Side-chain substitutions in a minibinder against a bacterial acid phosphatase

The target is a bacterial acid phosphatase: MTLLYLVRHGQTEWSKSGQHTSFTDLDLTEHGVKQATALRERLDPSEFGLVLTSPRMRARKTAELAGFTDYEVTDDLQEWNYGDYEGKTSAQIREDHHGWRLWFNGVPNGETADQVRERLTRVVHRVRASGVDKAICFGHGHASRVLALCWMDFPLIFGQAFPLEVASISILGREKESWAMLRWNS

The starting binder is: SNLTAIEKMGLKYTKYMKKQGYSDEEIAKRLKVLDNFDDDSLREVLEEESDEQLEEIFKAFIKNYDKQN

Structure prediction before any mutation:
Amino acid sequence: MTLLYLVRHGQTEWSKSGQHTSFTDLDLTEHGVKQATALRERLDPSEFGLVLTSPRMRARKTAELAGFTDYEVTDDLQEWNYGDYEGKTSAQIREDHHGWRLWFNGVPNGETADQVRERLTRVVHRVRASGVDKAICFGHGHASRVLALCWMDFPLIFGQAFPLEVASISILGREKESWAMLRWNS
Amino acid sequence: SNLTAIEKMGLKYTKYMKKQGYSDEEIAKRLKVLDNFDDDSLREVLEEESDEQLEEIFKAFIKNYDKQN
């Protein structure tokens, strides 16, 4: 059964400040570079038969610093398109929309939750059809949560309960007959 | 009388955690994950998901909590 590793990119200025970052192509901070480089101690690229990354520079650079030099870029791993909320913090959004939550209220002129689910479900199918023992995706905070929920066939509202830190490693797989979260945010 | 969706989910998660051997004190701490939801967000889940599927969600709650603590 294929194991799927998820790596959220290292720190950027906007992950540090809490600003929603989708298509804005920010680089890693100096700390983010150190975080990504440290992944070399926890990951062996030779073990992975399928290596996918988001097109964003922060994700690709994290993969490269972690020692992955032969990866496939896919738009399906792109961060949730926040539309008009790109560059805003949750606090700024809530000034105009009390109680705003991405998972429930969505974003104007961006992606719906169903659109994000659909493309991350394609990644699940790609990984499961690959036949490899281990696959790894380098991506983003919200997209990686959606990917995990798709893997387990969980309702998307549960994404609110699974914080995911920059440069963390999560592992999806099976426990007995169930698609399962084997490790989260480690 | 009628329980809210949050209360129903809390009872189901409590039952699961007792089965796993958690103390009352530890259960109370772990139930705070439900603060992420309101009643409307959980109502549909309780109508559509089997107890077996909910147990998979509870396993994920436990793994996430254990990482943080």

None of these binders has been made or tested, and all structures and binding effects are computed predictions.

Variant 1. Changing V to A at binder position 45 and A to I at position 60 is predicted to make the design bind far worse. In the starting design, V45 lies against the target's P155, I157 and F158, and A60 against its F154, F162 and M181. The variant has no reliable modelled placement. Lost nonpolar contact at 45, crowding at 60, or both may be responsible, and the starting sequence remains the working design.

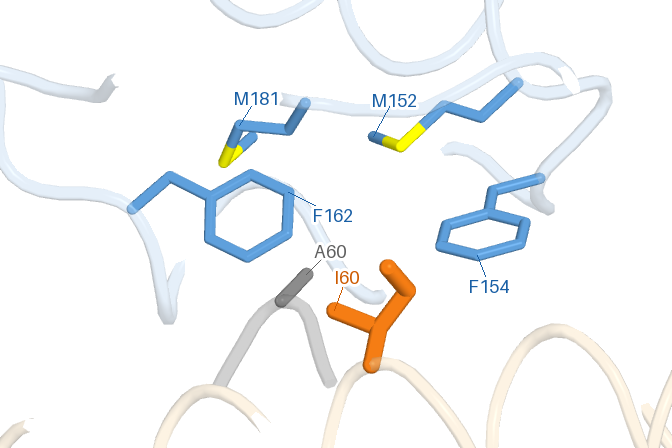
A to I at position 60, with the old side chain gray, the new one orange and target residues M152, F154, F162 and M181 blue. Throughout, dashed lines are the polar contacts of just the one model drawn; the text follows the consensus of the predictions, so the two can differ.

Variant 2. Together, N to L at position 36, K to I at 63 and N to S at 64 greatly strengthen predicted binding. L36 keeps a backbone hydrogen bond to target R101 and extends its packing from Q160 to A161. I63 gives up a salt bridge to target E175 and a hydrogen bond to the M181 backbone, resting instead against M181 and R183. S64 preserves the hydrogen bond to the target's A161 backbone. Better nonpolar packing may outweigh the lost polar contacts, although no single substitution can be credited. All three are carried forward.

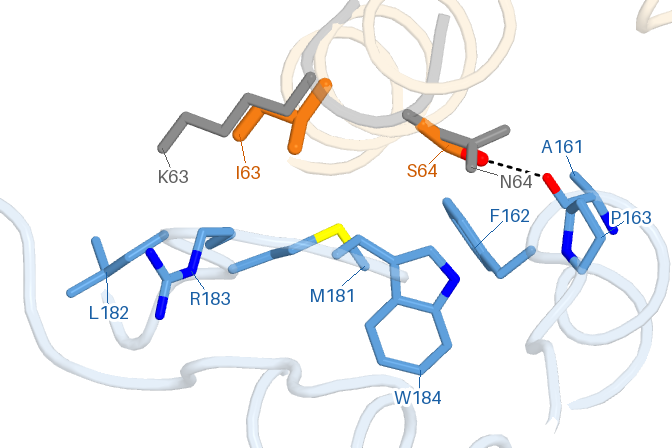
N to S at position 64 and K to I at 63, beside target A161, F162, M181 and R183.

Variant 3. Judged against the working design, E to M at position 56, S to F at 64 and K to Y at 67 confer greatly diminished predicted binding. The binder's E56 and S64 hydrogen-bond to target S178 and the A161 backbone, respectively, while its K67 lies along target N185 and S186. No dependable complex emerges, but nonpolar side chains at 56 and 64 would be unlikely to keep those bonds.

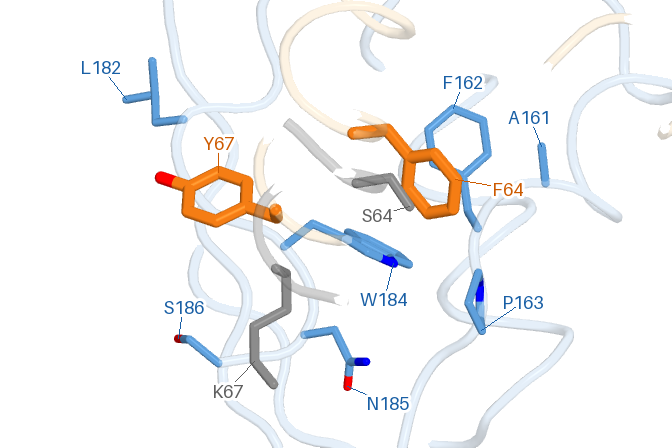
S to F at position 64 and K to Y at 67, near target A161, F162, N185 and S186.

Variant 4. With S to Y at position 41, Q to F at 53 and K to L at 67, the binder is expected to bind much worse. Its S41 touches target I157, and its Q53 hydrogen-bonds to the target backbone at M152 and D153. A phenyl ring cannot replace those bonds, though with three substitutions and an uncertain placement the cause stays open.

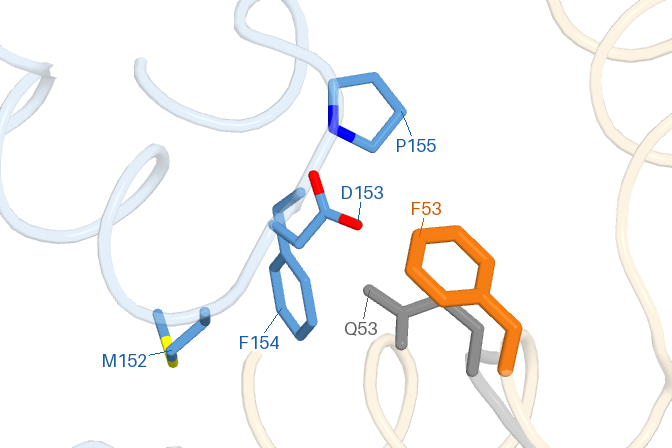
Q to F at position 53, beside target M152, D153, F154 and P155.

Variant 5. D to E at position 38 with A to Y at 60 sharply weakens predicted binding. The binder's D38 only grazes target R101 and F104, whereas its A60 sits against the target's F154, F162 and M181. The new contacts cannot be assigned reliably, but forcing tyrosine into a space suited to alanine seems the likelier difficulty.

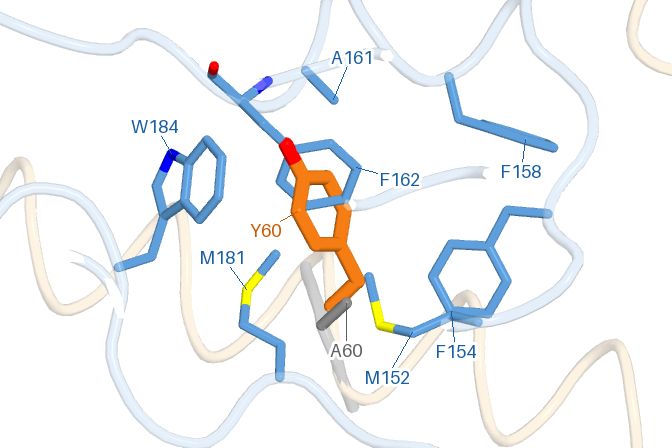
A to Y at position 60, overlaid on the earlier design's pose, among target F154, F162 and M181.

Variant 6. Relative to the working design, L to V at position 36 and E to G at 56 confer much poorer computed binding. V36 still touches target A161 but loses Q160 and the backbone bond to R101. G56 forfeits the hydrogen bond to target S178 and scarcely reaches F154. The binder's F37 and F61 also lose contact with target I157 and F158, respectively, as new contacts form around R101 and F104. The shorter side chains appear to let the binder shift, and glycine may also loosen helix 4.

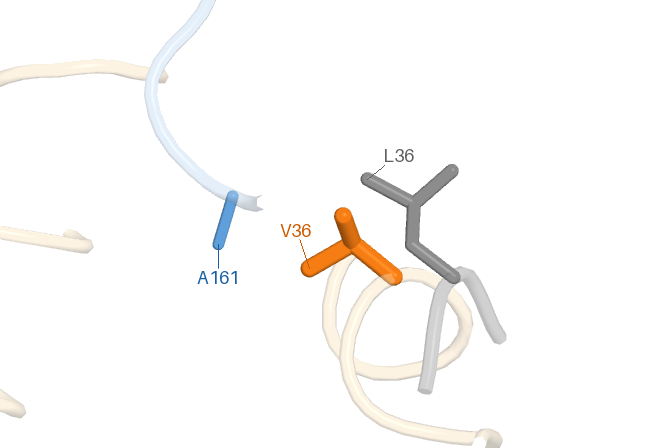
L to V at position 36 beside target A161, with the old binder overlaid on the new pose.

Variant 7. Substituting F to V at position 37, I to W at 63 and Q to Y at 68 is predicted to make the design bind far worse. In the working design, F37 covers target I157 and F158, I63 meets target M181 and R183, and Q68 touches target P163. The variant finds no convincing position on the target. Valine may leave a gap and the new rings may crowd their neighbours, but these effects cannot be separated.

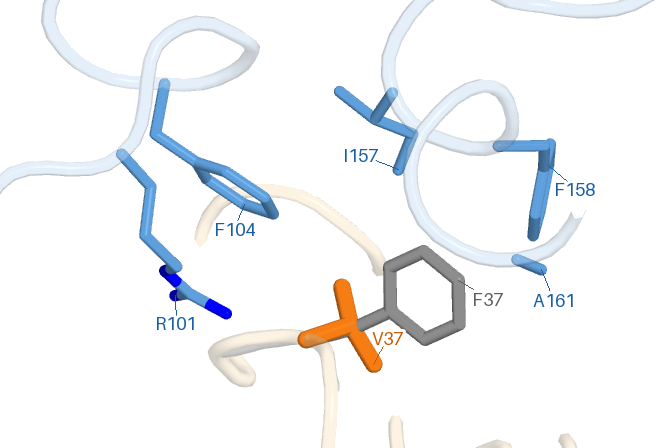
F to V at position 37, overlaid on the earlier design's pose, near target F104, I157, F158 and A161.

Variant 8. S to M at position 64 greatly weakens modelled binding. Serine fits against target F162 and can donate a hydrogen bond to the A161 backbone. Methionine is longer and has no side-chain donor. Although no trustworthy complex results, this single substitution suggests that the site needs a compact polar residue.

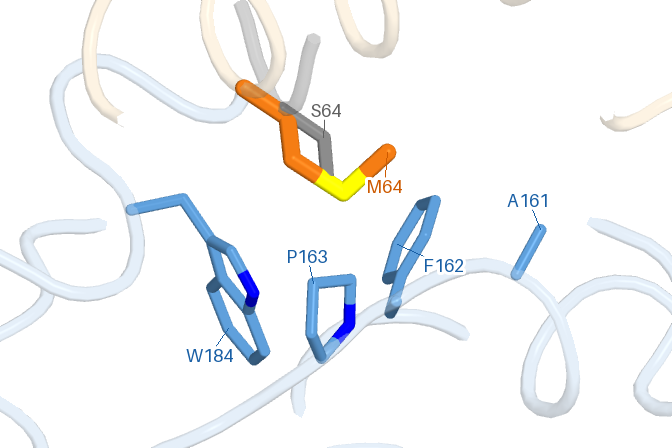
S to M at position 64, beside target A161, F162, P163 and W184.

Variant 9. Compared with the working design, E to D at position 49 and S to F at 64 confer severely reduced predicted binding. The binder's loop residue E49 rests on target P155, which a shorter aspartate might not reach. The bound arrangement is unresolved, but phenylalanine at 64 shares methionine's bulk and lack of a donor, which could be enough to explain the loss.

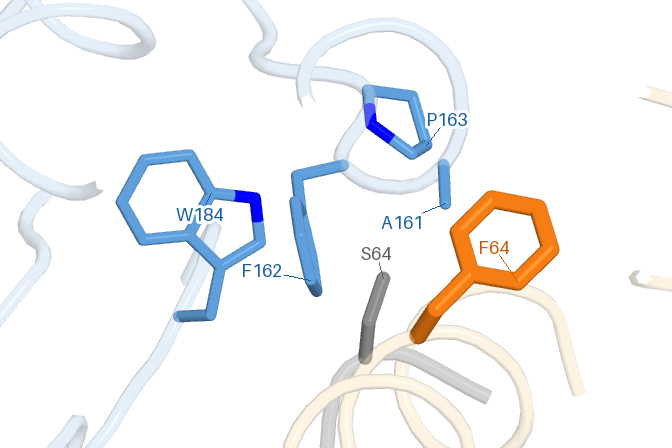
S to F at position 64, overlaid on the earlier design's pose, near target A161, F162, P163 and W184.

Variant 10. K to H at position 67 is predicted to make the design bind better. Lysine in the working design simply lies against target N185 and S186. Histidine keeps that packing, reaches W184 and hydrogen-bonds to the backbone of N185 and S186. A compact polar ring may suit this end of the target chain better than a flexible lysine, and H67 joins the working design.

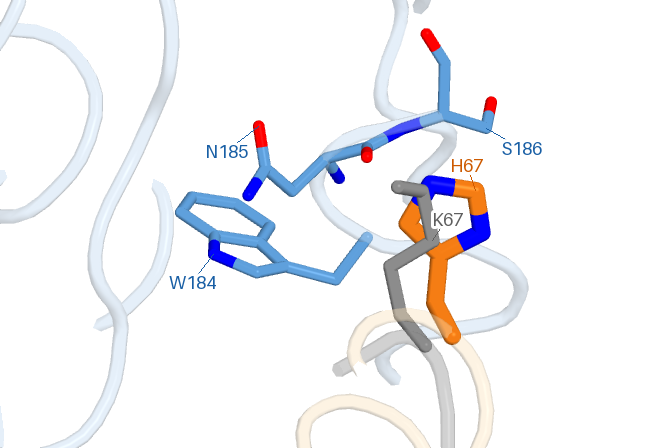
K to H at position 67, beside target W184, N185 and S186.

Variant 11. Q to K at position 53 with S to N at 64 strengthens predicted binding. K53 retains the contact with target F154 and the bond to the M152 backbone but drops the bond to D153. S64 touches only target F162 in the current model, whereas N64, the starting residue, recovers the A161 backbone bond and also reaches W184. The binder's K59 gains a salt bridge with target E175 as well. Either substitution may account for the improvement, and both are kept.

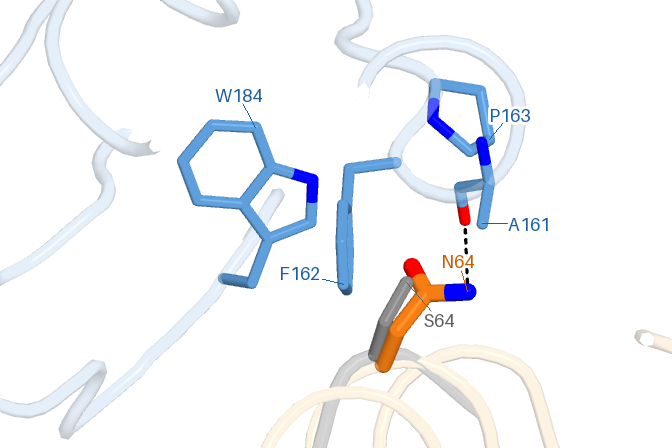
S to N at position 64, beside target A161, F162, P163 and W184.

Variant 12. Judged against the working design, I to L at position 63 confers essentially no change in predicted binding. Leucine keeps target M181 and R183 and adds L182 and W184, while the binder's N64 loses its own contact with W184. The two aliphatic isomers seem to serve about equally, and I63 stays.

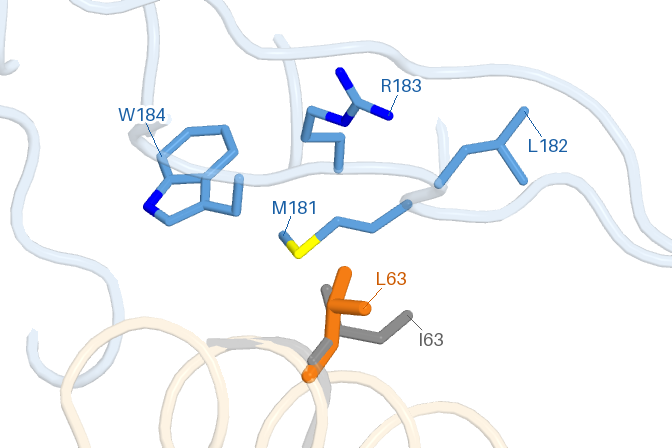
I to L at position 63, beside target M181, L182, R183 and W184.

Variant 13. D to E at position 38 and E to Y at 56 are expected to make the design bind much worse. The binder's D38 merely brushes target R101, but its E56 lies against target F154 and hydrogen-bonds to S178. Tyrosine may be too bulky to do both. No reliable structure confirms this, and E38, also present in variant 5, cannot be excluded as a cause.

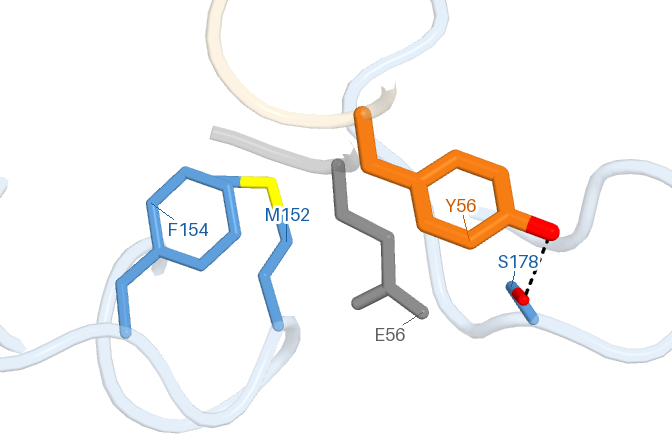
E to Y at position 56, near target M152, F154 and S178.

Variant 14. F to I at position 37 weakens computed binding. Phenylalanine spans target I157, F158 and A161, while isoleucine keeps only F158 of these and picks up F104. The neighbouring binder residue L36 also loses target Q160 and A161. Despite some new contacts elsewhere, hydrophobicity alone seems not to replace the reach and flat shape of the ring.

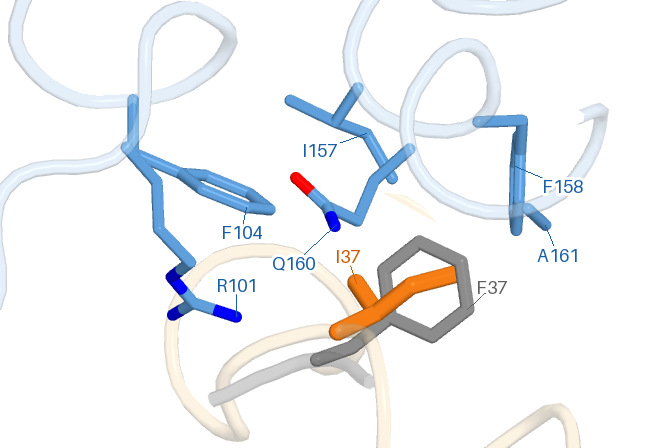
F to I at position 37, among target F104, I157, F158, Q160 and A161.

Variant 15. Against the working design, A to F at position 60 and H to Q at 67 confer greatly diminished predicted binding. F60 keeps alanine's partners and adds target M152, but the binder's F61 loses target A161 and F162, and its I63 loses target M181. Q67 trades target N185 and S186 for packing and a backbone bond at W184. The large ring plausibly wedges helix 4 away from the surface, although glutamine may share the responsibility.

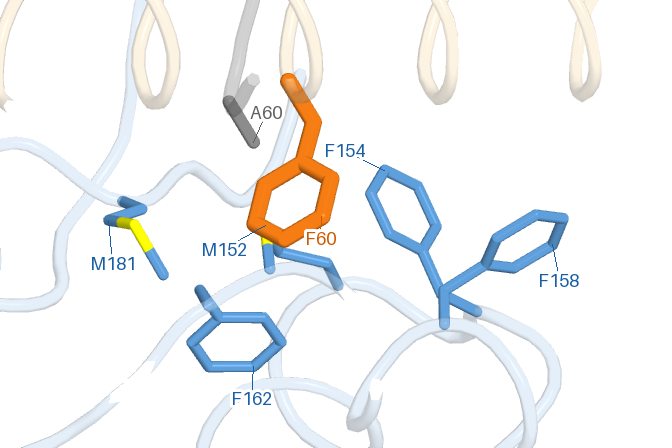
A to F at position 60, among target M152, F154, F158, F162 and M181.

Variant 16. V to L at position 45 with H to K at 67 is predicted to make the design bind worse. L45 meets target P155 and F158 just as valine does, and K67 matches histidine's current contacts with target N185 and S186, including the N185 backbone bond. The contacts do not explain the decline, though it agrees with the preference for histidine in variant 10.

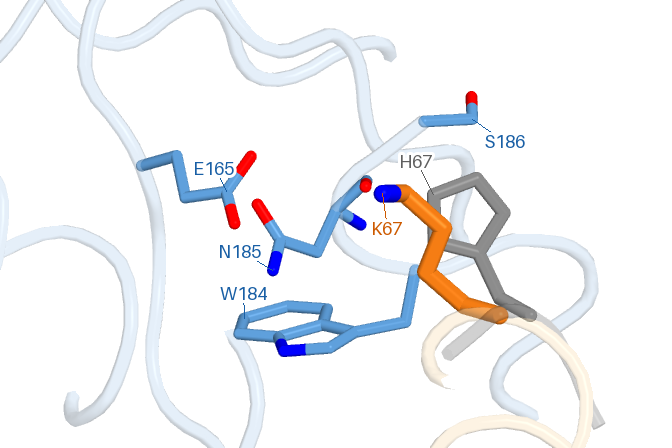
H to K at position 67, near target E165, W184, N185 and S186.

Variant 17. F to W at position 61 weakens modelled binding. Phenylalanine nestles against target F158, A161 and F162, and tryptophan keeps the aromatic partners but loses A161. The larger indole probably fits this nonpolar patch less closely, and F61 is retained.

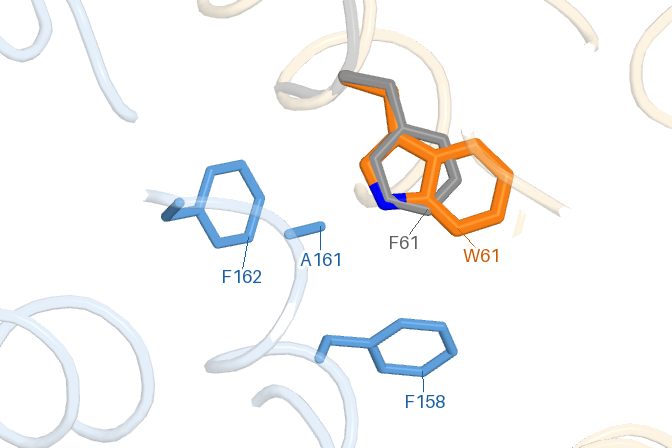
F to W at position 61, beside target F158, A161 and F162.

Variant 18. Compared with the working design, F to Y at position 61 confers far weaker predicted binding. Tyrosine touches the same target residues, but the binder's I63 loses target R183 and its N64 loses target W184. These changes seem modest for so large a loss, and the cost of burying a hydroxyl among nonpolar groups may account for the rest.

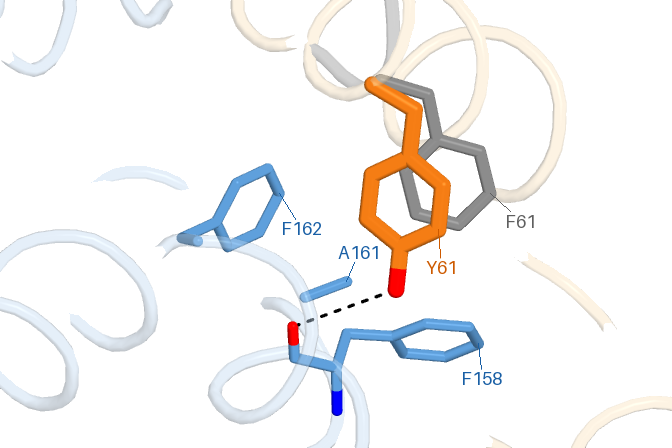
F to Y at position 61, beside target F158, A161 and F162.

The best design overall is variant 11, which carries L36, K53, I63 and H67 and is predicted to bind far better than the start, with a confidently modelled interface: SNLTAIEKMGLKYTKYMKKQGYSDEEIAKRLKVLDLFDDDSLREVLEEESDEKLEEIFKAFIINYDHQN

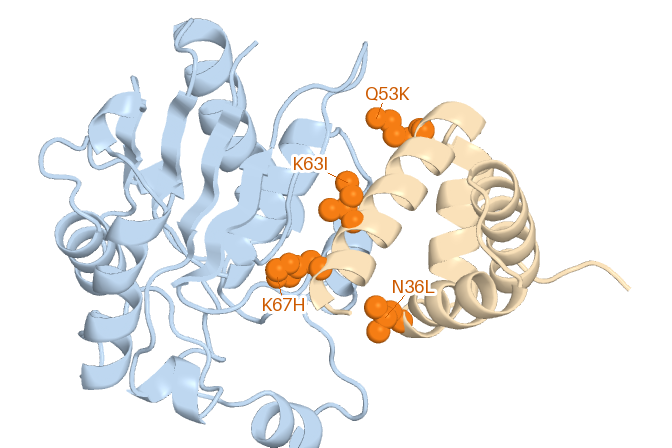
The final complex, with the target pale blue, the binder pale orange and side chains that differ from the start as orange spheres.

The predictions favor a binder that covers the target's nonpolar surface from F154 to F162, together with M181, using closely fitted side chains. Phenylalanine is preferred at binder positions 37 and 61, supported by aliphatic L36, L42, V45 and I57, with isoleucine or leucine at 63. Position 60 appears to need a small residue such as alanine, although larger ones appear only alongside other substitutions.

Around this core, the predictions favor polar groups that reach the target's backbone: a compact donor such as asparagine at binder position 64 for target A161, histidine at 67 for N185, and lysine or glutamine at 53 for M152. The binder's E56 and K59 add polar contacts with target S178 and E175. The clearest things to avoid are a bulky nonpolar residue at 64, a hydroxylated or enlarged ring at 61, and loss of the ring at 37. Enlarging position 60 or replacing E56 also looks unfavorable, on the less direct evidence of combined substitutions.